The target is the N-terminal domain-containing protein of the ATP synthase F1 delta/epsilon subunit from a Candidatus Saccharibacteria bacterium: MAFGKKKAAVAPKEEAKPQKKEELKDEKGKPLMHVKVYAPFKNYFDEPAYSISAENHTGPFDILPRHHNFMTLMSACEMKIVAPTGDKTIRITRAVMHVKADQVVVFLDV

The starting binder was a nanobody of 126 residues: QVQLVESGGGSVQAGGSLRLSCAASGNISSINIYGWFRQAPGKEREGVAALLLVFGRTYYADSVKGRFTVSLDNAKNTVYLQMNSLKPEDTALYYCAAIDLEELLQRKPPDEWNYWGQGTQVTVSA

Computed backbone of the complex, before any changes:
């Protein structure tokens, strides 16, 4: 059975379905986004995450997977990242956040 | 798509001054941060100074605060590192670097900074 397959005509065609590239999900299918948090000389986080909670000049906000393109200057806050590897809190004074295509980059002014 | 070329390195006695230059060319309007790094023989590369254009701020490693100043000449697209009161421990190969935050979103290199110069040597004798 396992040694007899030569061409899986159905499987290759199924892999060609149109969808967003690099859609991250955990093993249960829960959506993920890739989050990178860094400062001029240090990397603080570089992993998949379920959500980010932070603050800007309009108040608290959350970023989830499939968020639209978004850029903001962040205010002083405790930024909370919920991730498969556990929750992480990073205290920030200022930062810039860029969100695009399930990718999030946060650059800290520490 | 961005090129960085350092110059201005050399030899100087302790207490002296040097000014390093980093000429930036290419698609530089998208650069958010410039930085200076250094690497002494047998040591890991370390951050020295950063110019955070996105915040309008400068940042310095504790070891150089008050002695080094980073600045940008927009007309020449050149980043400077003014190094005063130089000490023998400042001896190192100095690198200019830059970050384009939007480019990082589209690329996943292991390096935290997108662009690097080839370095310029600074030697401070006692």
């Amino acid at each position: 059975m396992a040694f007899g397959k030569k061409k899986a005509a159905v499987a290759p065609k199924e892999e060609a379905k149109p969808q967003k590239k690099e859609e991250l999900k955990d093993e249960k299918g829960k959506p993920l986004m890739h989050v990178k948090v860094y400062a001029p000389f240090k990397n603080y986080f570089d992993e998949p995450a379920y959500s980010i909670s932070a603050e800007n000049h309009t108040g608290p906000f959350d970023i989830l997977p499939r968020h639209h393109n978004f850029m903001t200057l962040m205010s002083a806050c405790e930024m909370k990242i919920v991730a498969p590897t556990g929750d992480k809190t990073i205290r920030i004074t200022r930062a810039v956040m860029h969100v695009k295509a399930d990718q999030v980059v946060v650059f800290l002014d520490v | 798509q961005v090129q960085l070329v350092e110059s201005g390195g050399g030899s100087v006695q302790a207490g002296g001054s040097l000014r390093l230059s980093c000429a930036a060319s290419g698609n530089i309007s998208s650069i958010n941060i410039y930085g200076w790094f250094r690497q002494a023989p047998g040591k890991e590369r370390e951050g020295v100074a950063a110019l955070l254009l996105v915040f309008g701020r400068t940042y310095y490693a504790d070891s150089v605060k008050g002695r080094f100043t980073v600045s940008l000449d927009n007309a020449k697209n050149t980043v400077y590192l003014q190094m005063n009161s130089l000490k023998p421990e400042d001896t190192a190969l100095y690198y200019c670097a830059a970050i384009d935050l939007e480019e990082l979103l589209q690329r996943k290199p292991p390096d935290e900074w997108n662009y690097w110069g080839q370095g310029t040597q600074v030697t401070v004798s006692a």

The site lay mostly on the target's strands, where Y38, P40, F41, V96, V105 and F107 offered nonpolar surface, bordered by R94, H98, Q103 and D109. The nanobody met it mainly with CDR2 and CDR3, helped by I33 in CDR1 and F37 in the framework. Numbering runs sequentially along each chain and follows no antibody scheme.

Every structure and binding effect described here was computed, and none was measured. Each variant was compared with its parent, the best design up to that point.

The first variant was I99F, in CDR3, where the isoleucine rested against the target's F107. Were the binder to take on this substitution, the prediction was no real change in binding. The phenylalanine found no lasting partner, while binder Y59 gained hydrogen bonds to target D109 and the backbone of V110. Gains elsewhere may have offset the lost contact. The parent was kept.

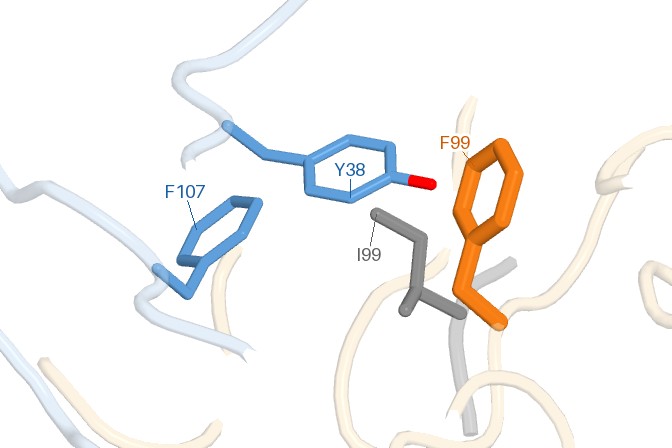
I99F beside target Y38 and F107, with the old side chain in gray, the new one in orange and the target's residues in blue. Each close-up shows one of several predicted models, with close polar atoms joined by dashes; the text goes by what most predictions agree on, which may be fewer bonds.

K108T replaced a CDR3 lysine that only grazed the target's H34. Predicted binding stayed put. The threonine made no consistent contact, and the binder settled a little differently, bringing its L52 against target P40. The lysine had probably contributed little, and the parent stood.

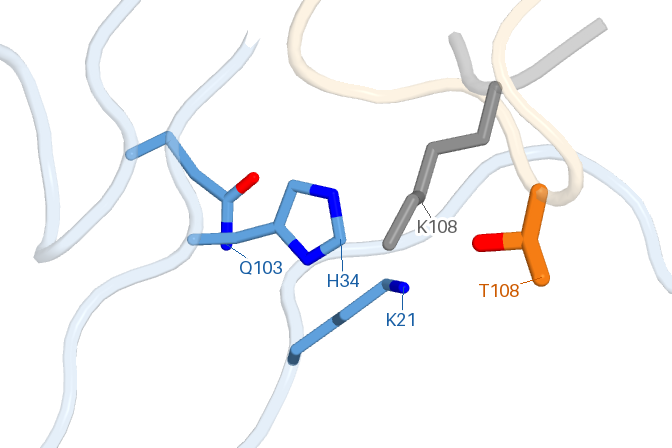
K108T with target K21, H34 and Q103.

A50Y put a large aromatic side chain in CDR2, where alanine sat against the target's P40. Here, computed binding suffered. The variant could not be placed reliably on the target, so there were no new contacts to read. A tyrosine may simply have been too big for the space beside the proline, and it was dropped.

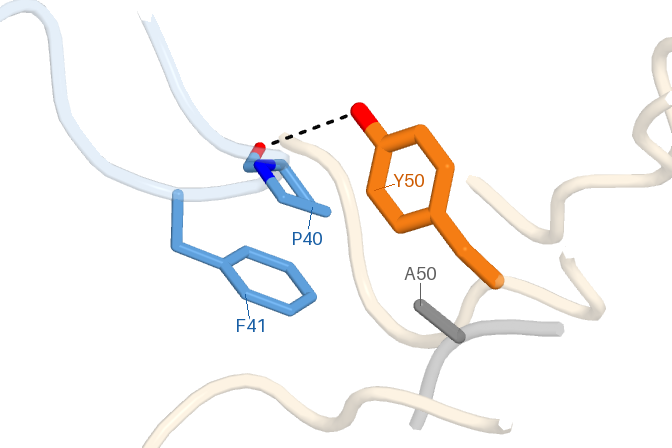
A50Y with target P40 and F41.

I99Y returned to the CDR3 isoleucine that touched target F107. With this substitution present, the binder's modelled hold remained about the same. The tyrosine lay against both Y38 and F107 of the target, and binder Y59 gained the same hydrogen bonds as with I99F. Reaching another aromatic ring evidently brought no net benefit, so isoleucine stayed.

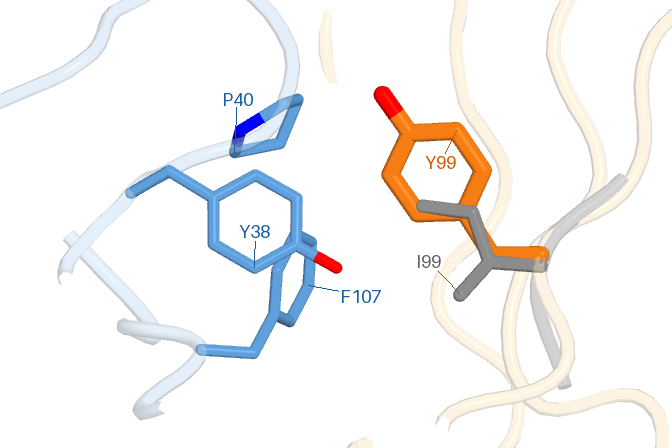
I99Y with target Y38, P40 and F107, the old binder laid onto the new pose.

W113M changed a CDR3 tryptophan that leaned on target P40 and hydrogen bonded to its backbone. The expected result was a loss of binding, and no trustworthy arrangement of the complex emerged. Methionine has neither the broad ring nor the NH donor of tryptophan, and either could have been missed. The tryptophan was retained.

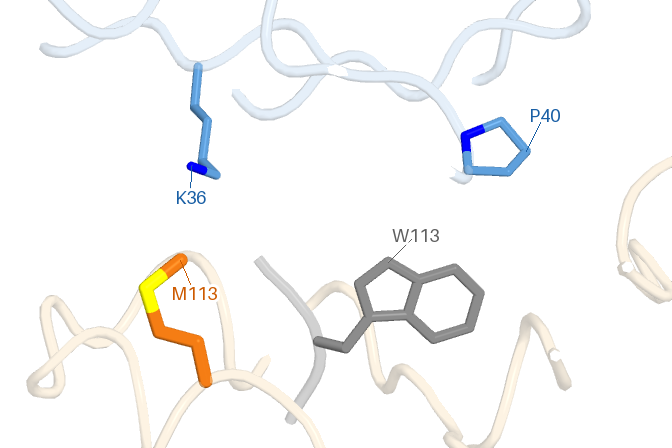
W113M with target K36 and P40, the variant laid onto the parent's pose.

F55W enlarged a CDR2 ring that covered the target's R94, A95, V96 and D109. Binding was predicted to stay level. Tryptophan covered the same residues, although the binder moved and its V54 lost touch with target V96. This patch seemed to accept a bigger ring without rewarding it, and the parent was unchanged.

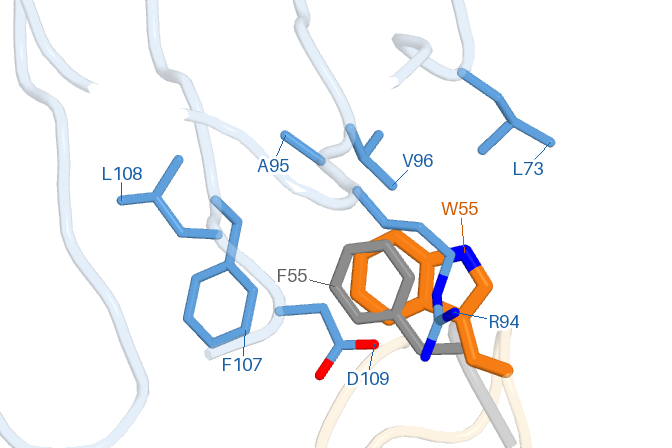
F55W with target R94, A95, V96 and D109, the old binder laid onto the new pose.

P110G swapped out a CDR3 proline that had no regular contact with the target. Predicted binding improved. Glycine made no such contact either, but the binder repositioned: its L104 left target Y38 for K36 and V105, and its E112 reached target K36. Replacing rigid proline with flexible glycine plausibly let the loop settle more comfortably. This variant became the parent.

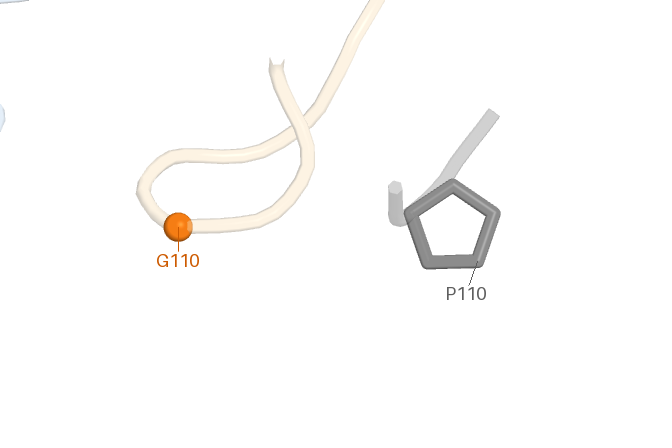
P110G, the old binder laid onto the new pose, with no target residue near enough to draw.

Y59M altered a CDR2 tyrosine that now touched target P40, F41 and V110. With methionine there, the computed hold was little changed. Of those contacts, only P40 remained. As the binder adjusted, its F55 gained a backbone hydrogen bond to target R94, while its E102 lost a salt bridge to target K100. The exchanges across the interface apparently balanced, and tyrosine stayed.

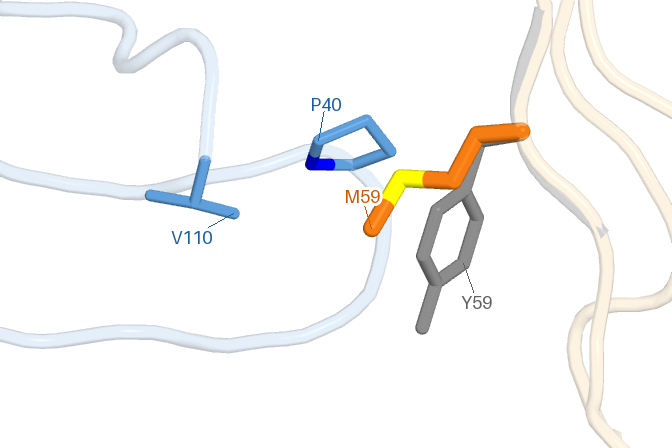
Y59M with target P40 and V110, the old binder laid onto the new pose.

L101V shortened a CDR3 leucine lying against the target's H98 and V105. Were the binder to take this on, the modelled result would be better binding. Valine touched target H98 and F107, and the nanobody reseated itself. Its N32 reached F107, and its Y59 hydrogen bonded to target D109 and the backbone of L108, though some nonpolar contacts were lost. The shorter side chain may have allowed a better overall fit. The new parent carried L101V+P110G.

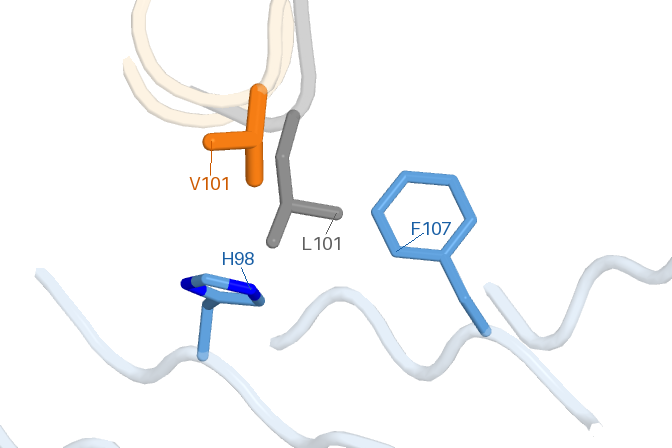
L101V with target H98 and F107, the old binder laid onto the new pose.

I99F was then tried in this background, where the isoleucine touched both Y38 and F107 of the target. Predicted binding went down sharply. Phenylalanine kept only F107. Binder N32 lost its contact with that ring, Y59 its bond to the target's L108 backbone, and E112 its contact with target K36. The same substitution had been neutral earlier, which suggests that the reseated interface had less tolerance for a rigid ring here. It was not kept.

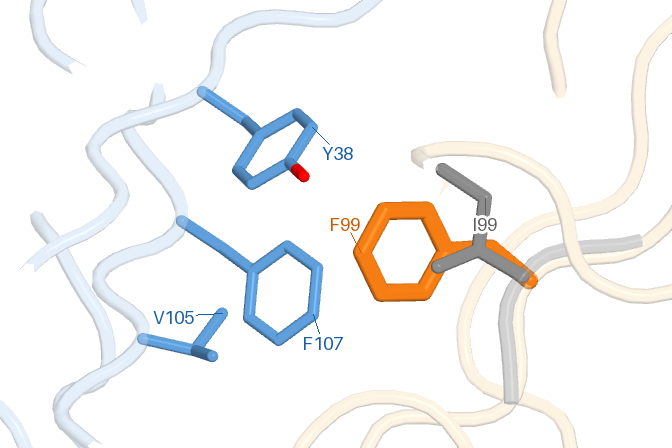
I99F with target Y38, V105 and F107.

F55L removed the CDR2 ring, which in this parent lay over target L73, R94, A95 and D109. In this case, expected binding suffered. Leucine touched R94, A95, V96 and D109 but missed L73, and binder L105 lost target H98. Since tryptophan had been tolerated, the patch probably favored a broad aromatic face over a smaller aliphatic group. Phenylalanine remained.

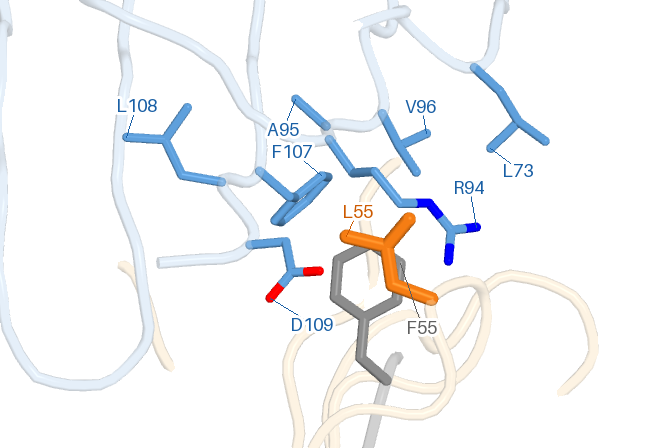
F55L with target L73, R94, A95, V96 and D109.

L105P changed a CDR3 leucine that spanned the target's H98, K100, Q103 and V105. With proline in place, the predicted hold loosened. The new residue reached only Q103 and V105, and farther away binder Y59 lost its hydrogen bond to target D109. Proline's short reach and restricted backbone were both likely costs, and the parent was kept.

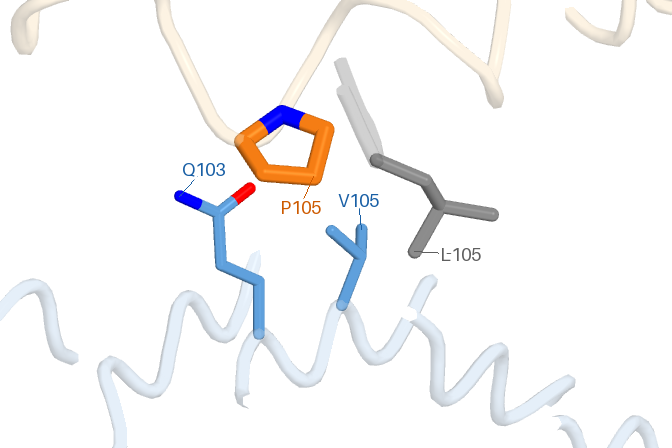
L105P with target Q103 and V105, the old binder laid onto the new pose.

R57N replaced the CDR2 arginine that formed a salt bridge with target D109. The computed result was weaker binding. Asparagine hydrogen bonded to both R94 and D109 of the target, but the charge pair was gone, and binder W113 lost its packing against target Y38. Neutral hydrogen bonds seemed a poor substitute for the salt bridge, so arginine stayed.

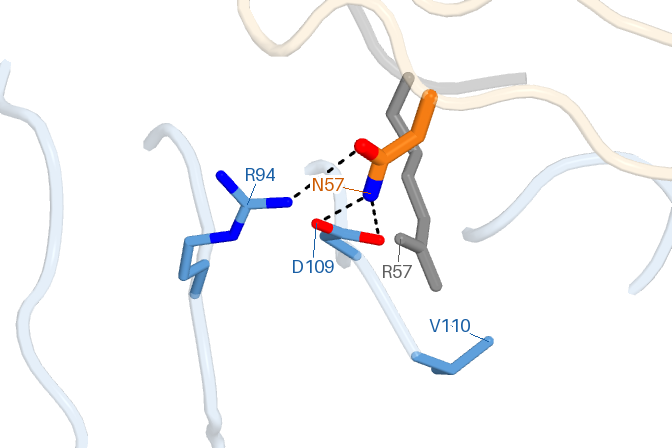
R57N with target R94, D109 and V110.

W113L revisited the CDR3 tryptophan, which by now hydrogen bonded to target Y38 and nestled against Y38 and F41. Modelled binding went down. Leucine touched only target K36, and the binder's P109 and E112 lost their contacts with target D46 and K36. As with methionine, a nonpolar side chain lacking the ring and its donor appeared insufficient. The variant was set aside.

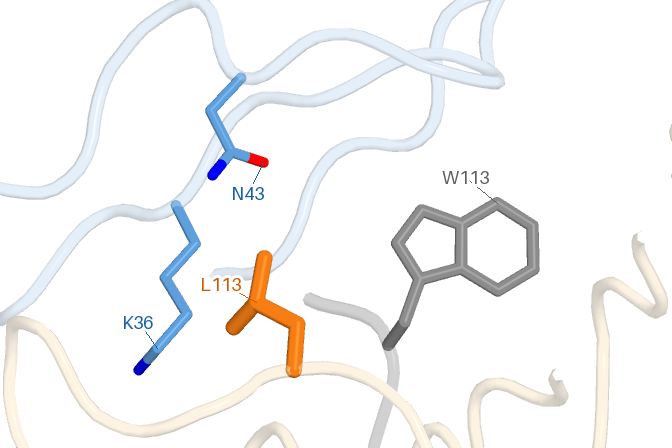
W113L with target K36 and N43, the old binder laid onto the new pose.

A50S added a hydroxyl to the CDR2 alanine, which was now touching target P40 and F41. Predicted binding suffered badly, and the variant had no dependable placement on the target. Without contacts to inspect, the cause was uncertain, but burying a polar group against nonpolar rings can be costly. Taken with A50Y, this suggested a position that needed to be both small and nonpolar. Alanine was retained.

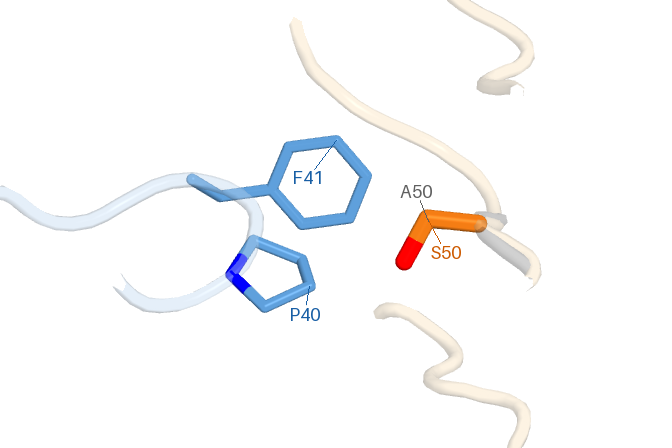
A50S with target P40 and F41, the variant laid onto the parent's pose.

L105N put a polar amide in place of the CDR3 leucine across target H98, K100, Q103 and V105. With it present, the expected hold slackened. Asparagine made no lasting contact, and the binder's N32, I99 and L104 all came away from target F107. Together with the proline result, this pointed to a need for leucine's nonpolar reach. The parent stood.

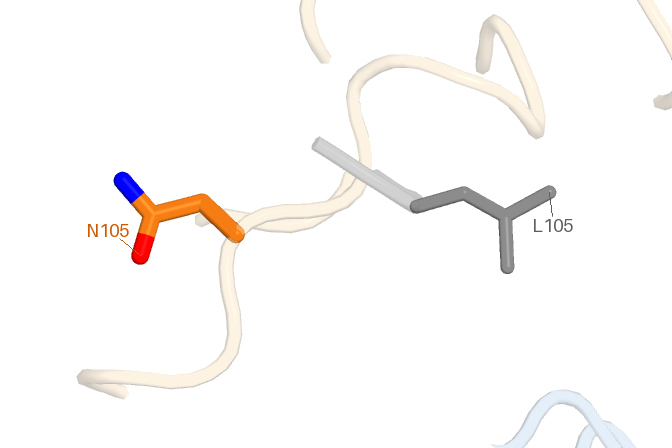
L105N, the old binder laid onto the new pose, with no target residue near enough to draw.

N32E lengthened and charged a CDR1 asparagine that rested on the target's F107. Were the binder to take on this substitution, the predicted result would be a large improvement in binding. Glutamate kept the F107 contact and added a hydrogen bond to target H98. Binder I33 gained target P40, L52 regained F107, and R57 bonded to the target's V110 backbone, while Y59 gave up its bond to D109. The longer side chain probably helped by reaching the histidine while still lying along the phenylalanine. The substitution was kept.

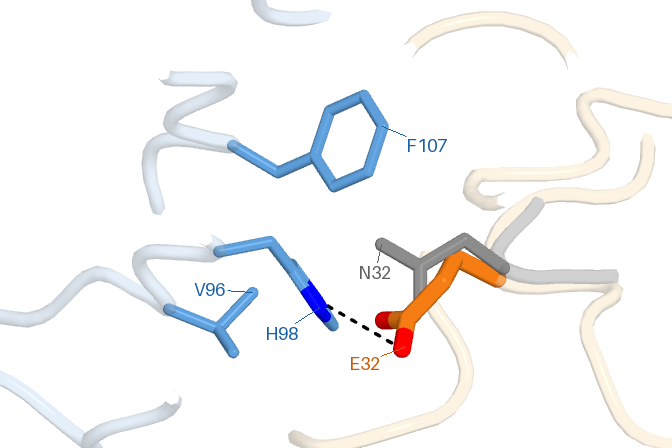
N32E with target V96, H98 and F107.

The best design overall was N32E+L101V+P110G, which had a confidently modelled interface and was predicted to bind far better than the starting nanobody: QVQLVESGGGSVQAGGSLRLSCAASGNISSIEIYGWFRQAPGKEREGVAALLLVFGRTYYADSVKGRFTVSLDNAKNTVYLQMNSLKPEDTALYYCAAIDVEELLQRKPGDEWNYWGQGTQVTVSA

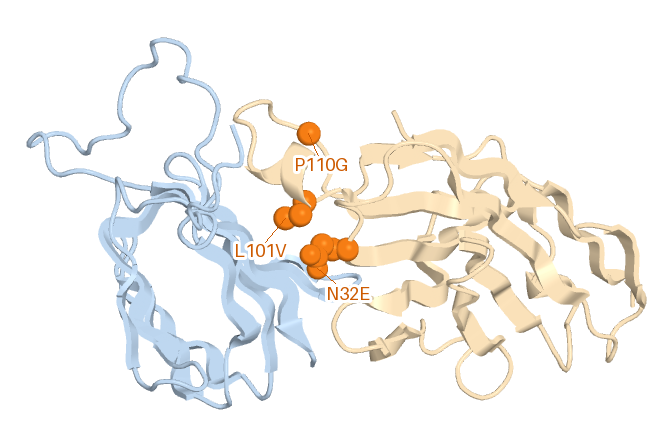
The whole final complex, with the target in pale blue, the binder in pale orange and the side chains that differ from the start as orange spheres.

For this target, the predictions favored compact nonpolar side chains around its F107, supplied by the binder's I33, L52, I99, V101 and L104. Valine beat leucine at binder position 101, and aromatic rings at 99 were neutral at best. Beside target P40 and F41, binder position 50 did best as alanine, with both bulk and a hydroxyl disfavored. Larger groups suited the surrounding patches: tryptophan at binder 113 against target Y38 and F41, an aromatic ring at 55 over target R94 and A95, and leucine at 105 across target H98, K100, Q103 and V105.

Among the polar contacts, the predictions favored glutamate at binder 32 to meet target H98 and arginine at 57 to pair with target D109. Binder E102 and E112 also formed salt bridges, with target K100 and K36, although neither was tested by substitution. Glycine at binder 110 was preferred to proline, apparently through its effect on the loop. The changes to avoid were enlarging position 50 or making it polar, putting phenylalanine at 99 in the reseated interface, losing the rings at 55 or 113, placing proline or asparagine at 105, and giving up the charge at 57.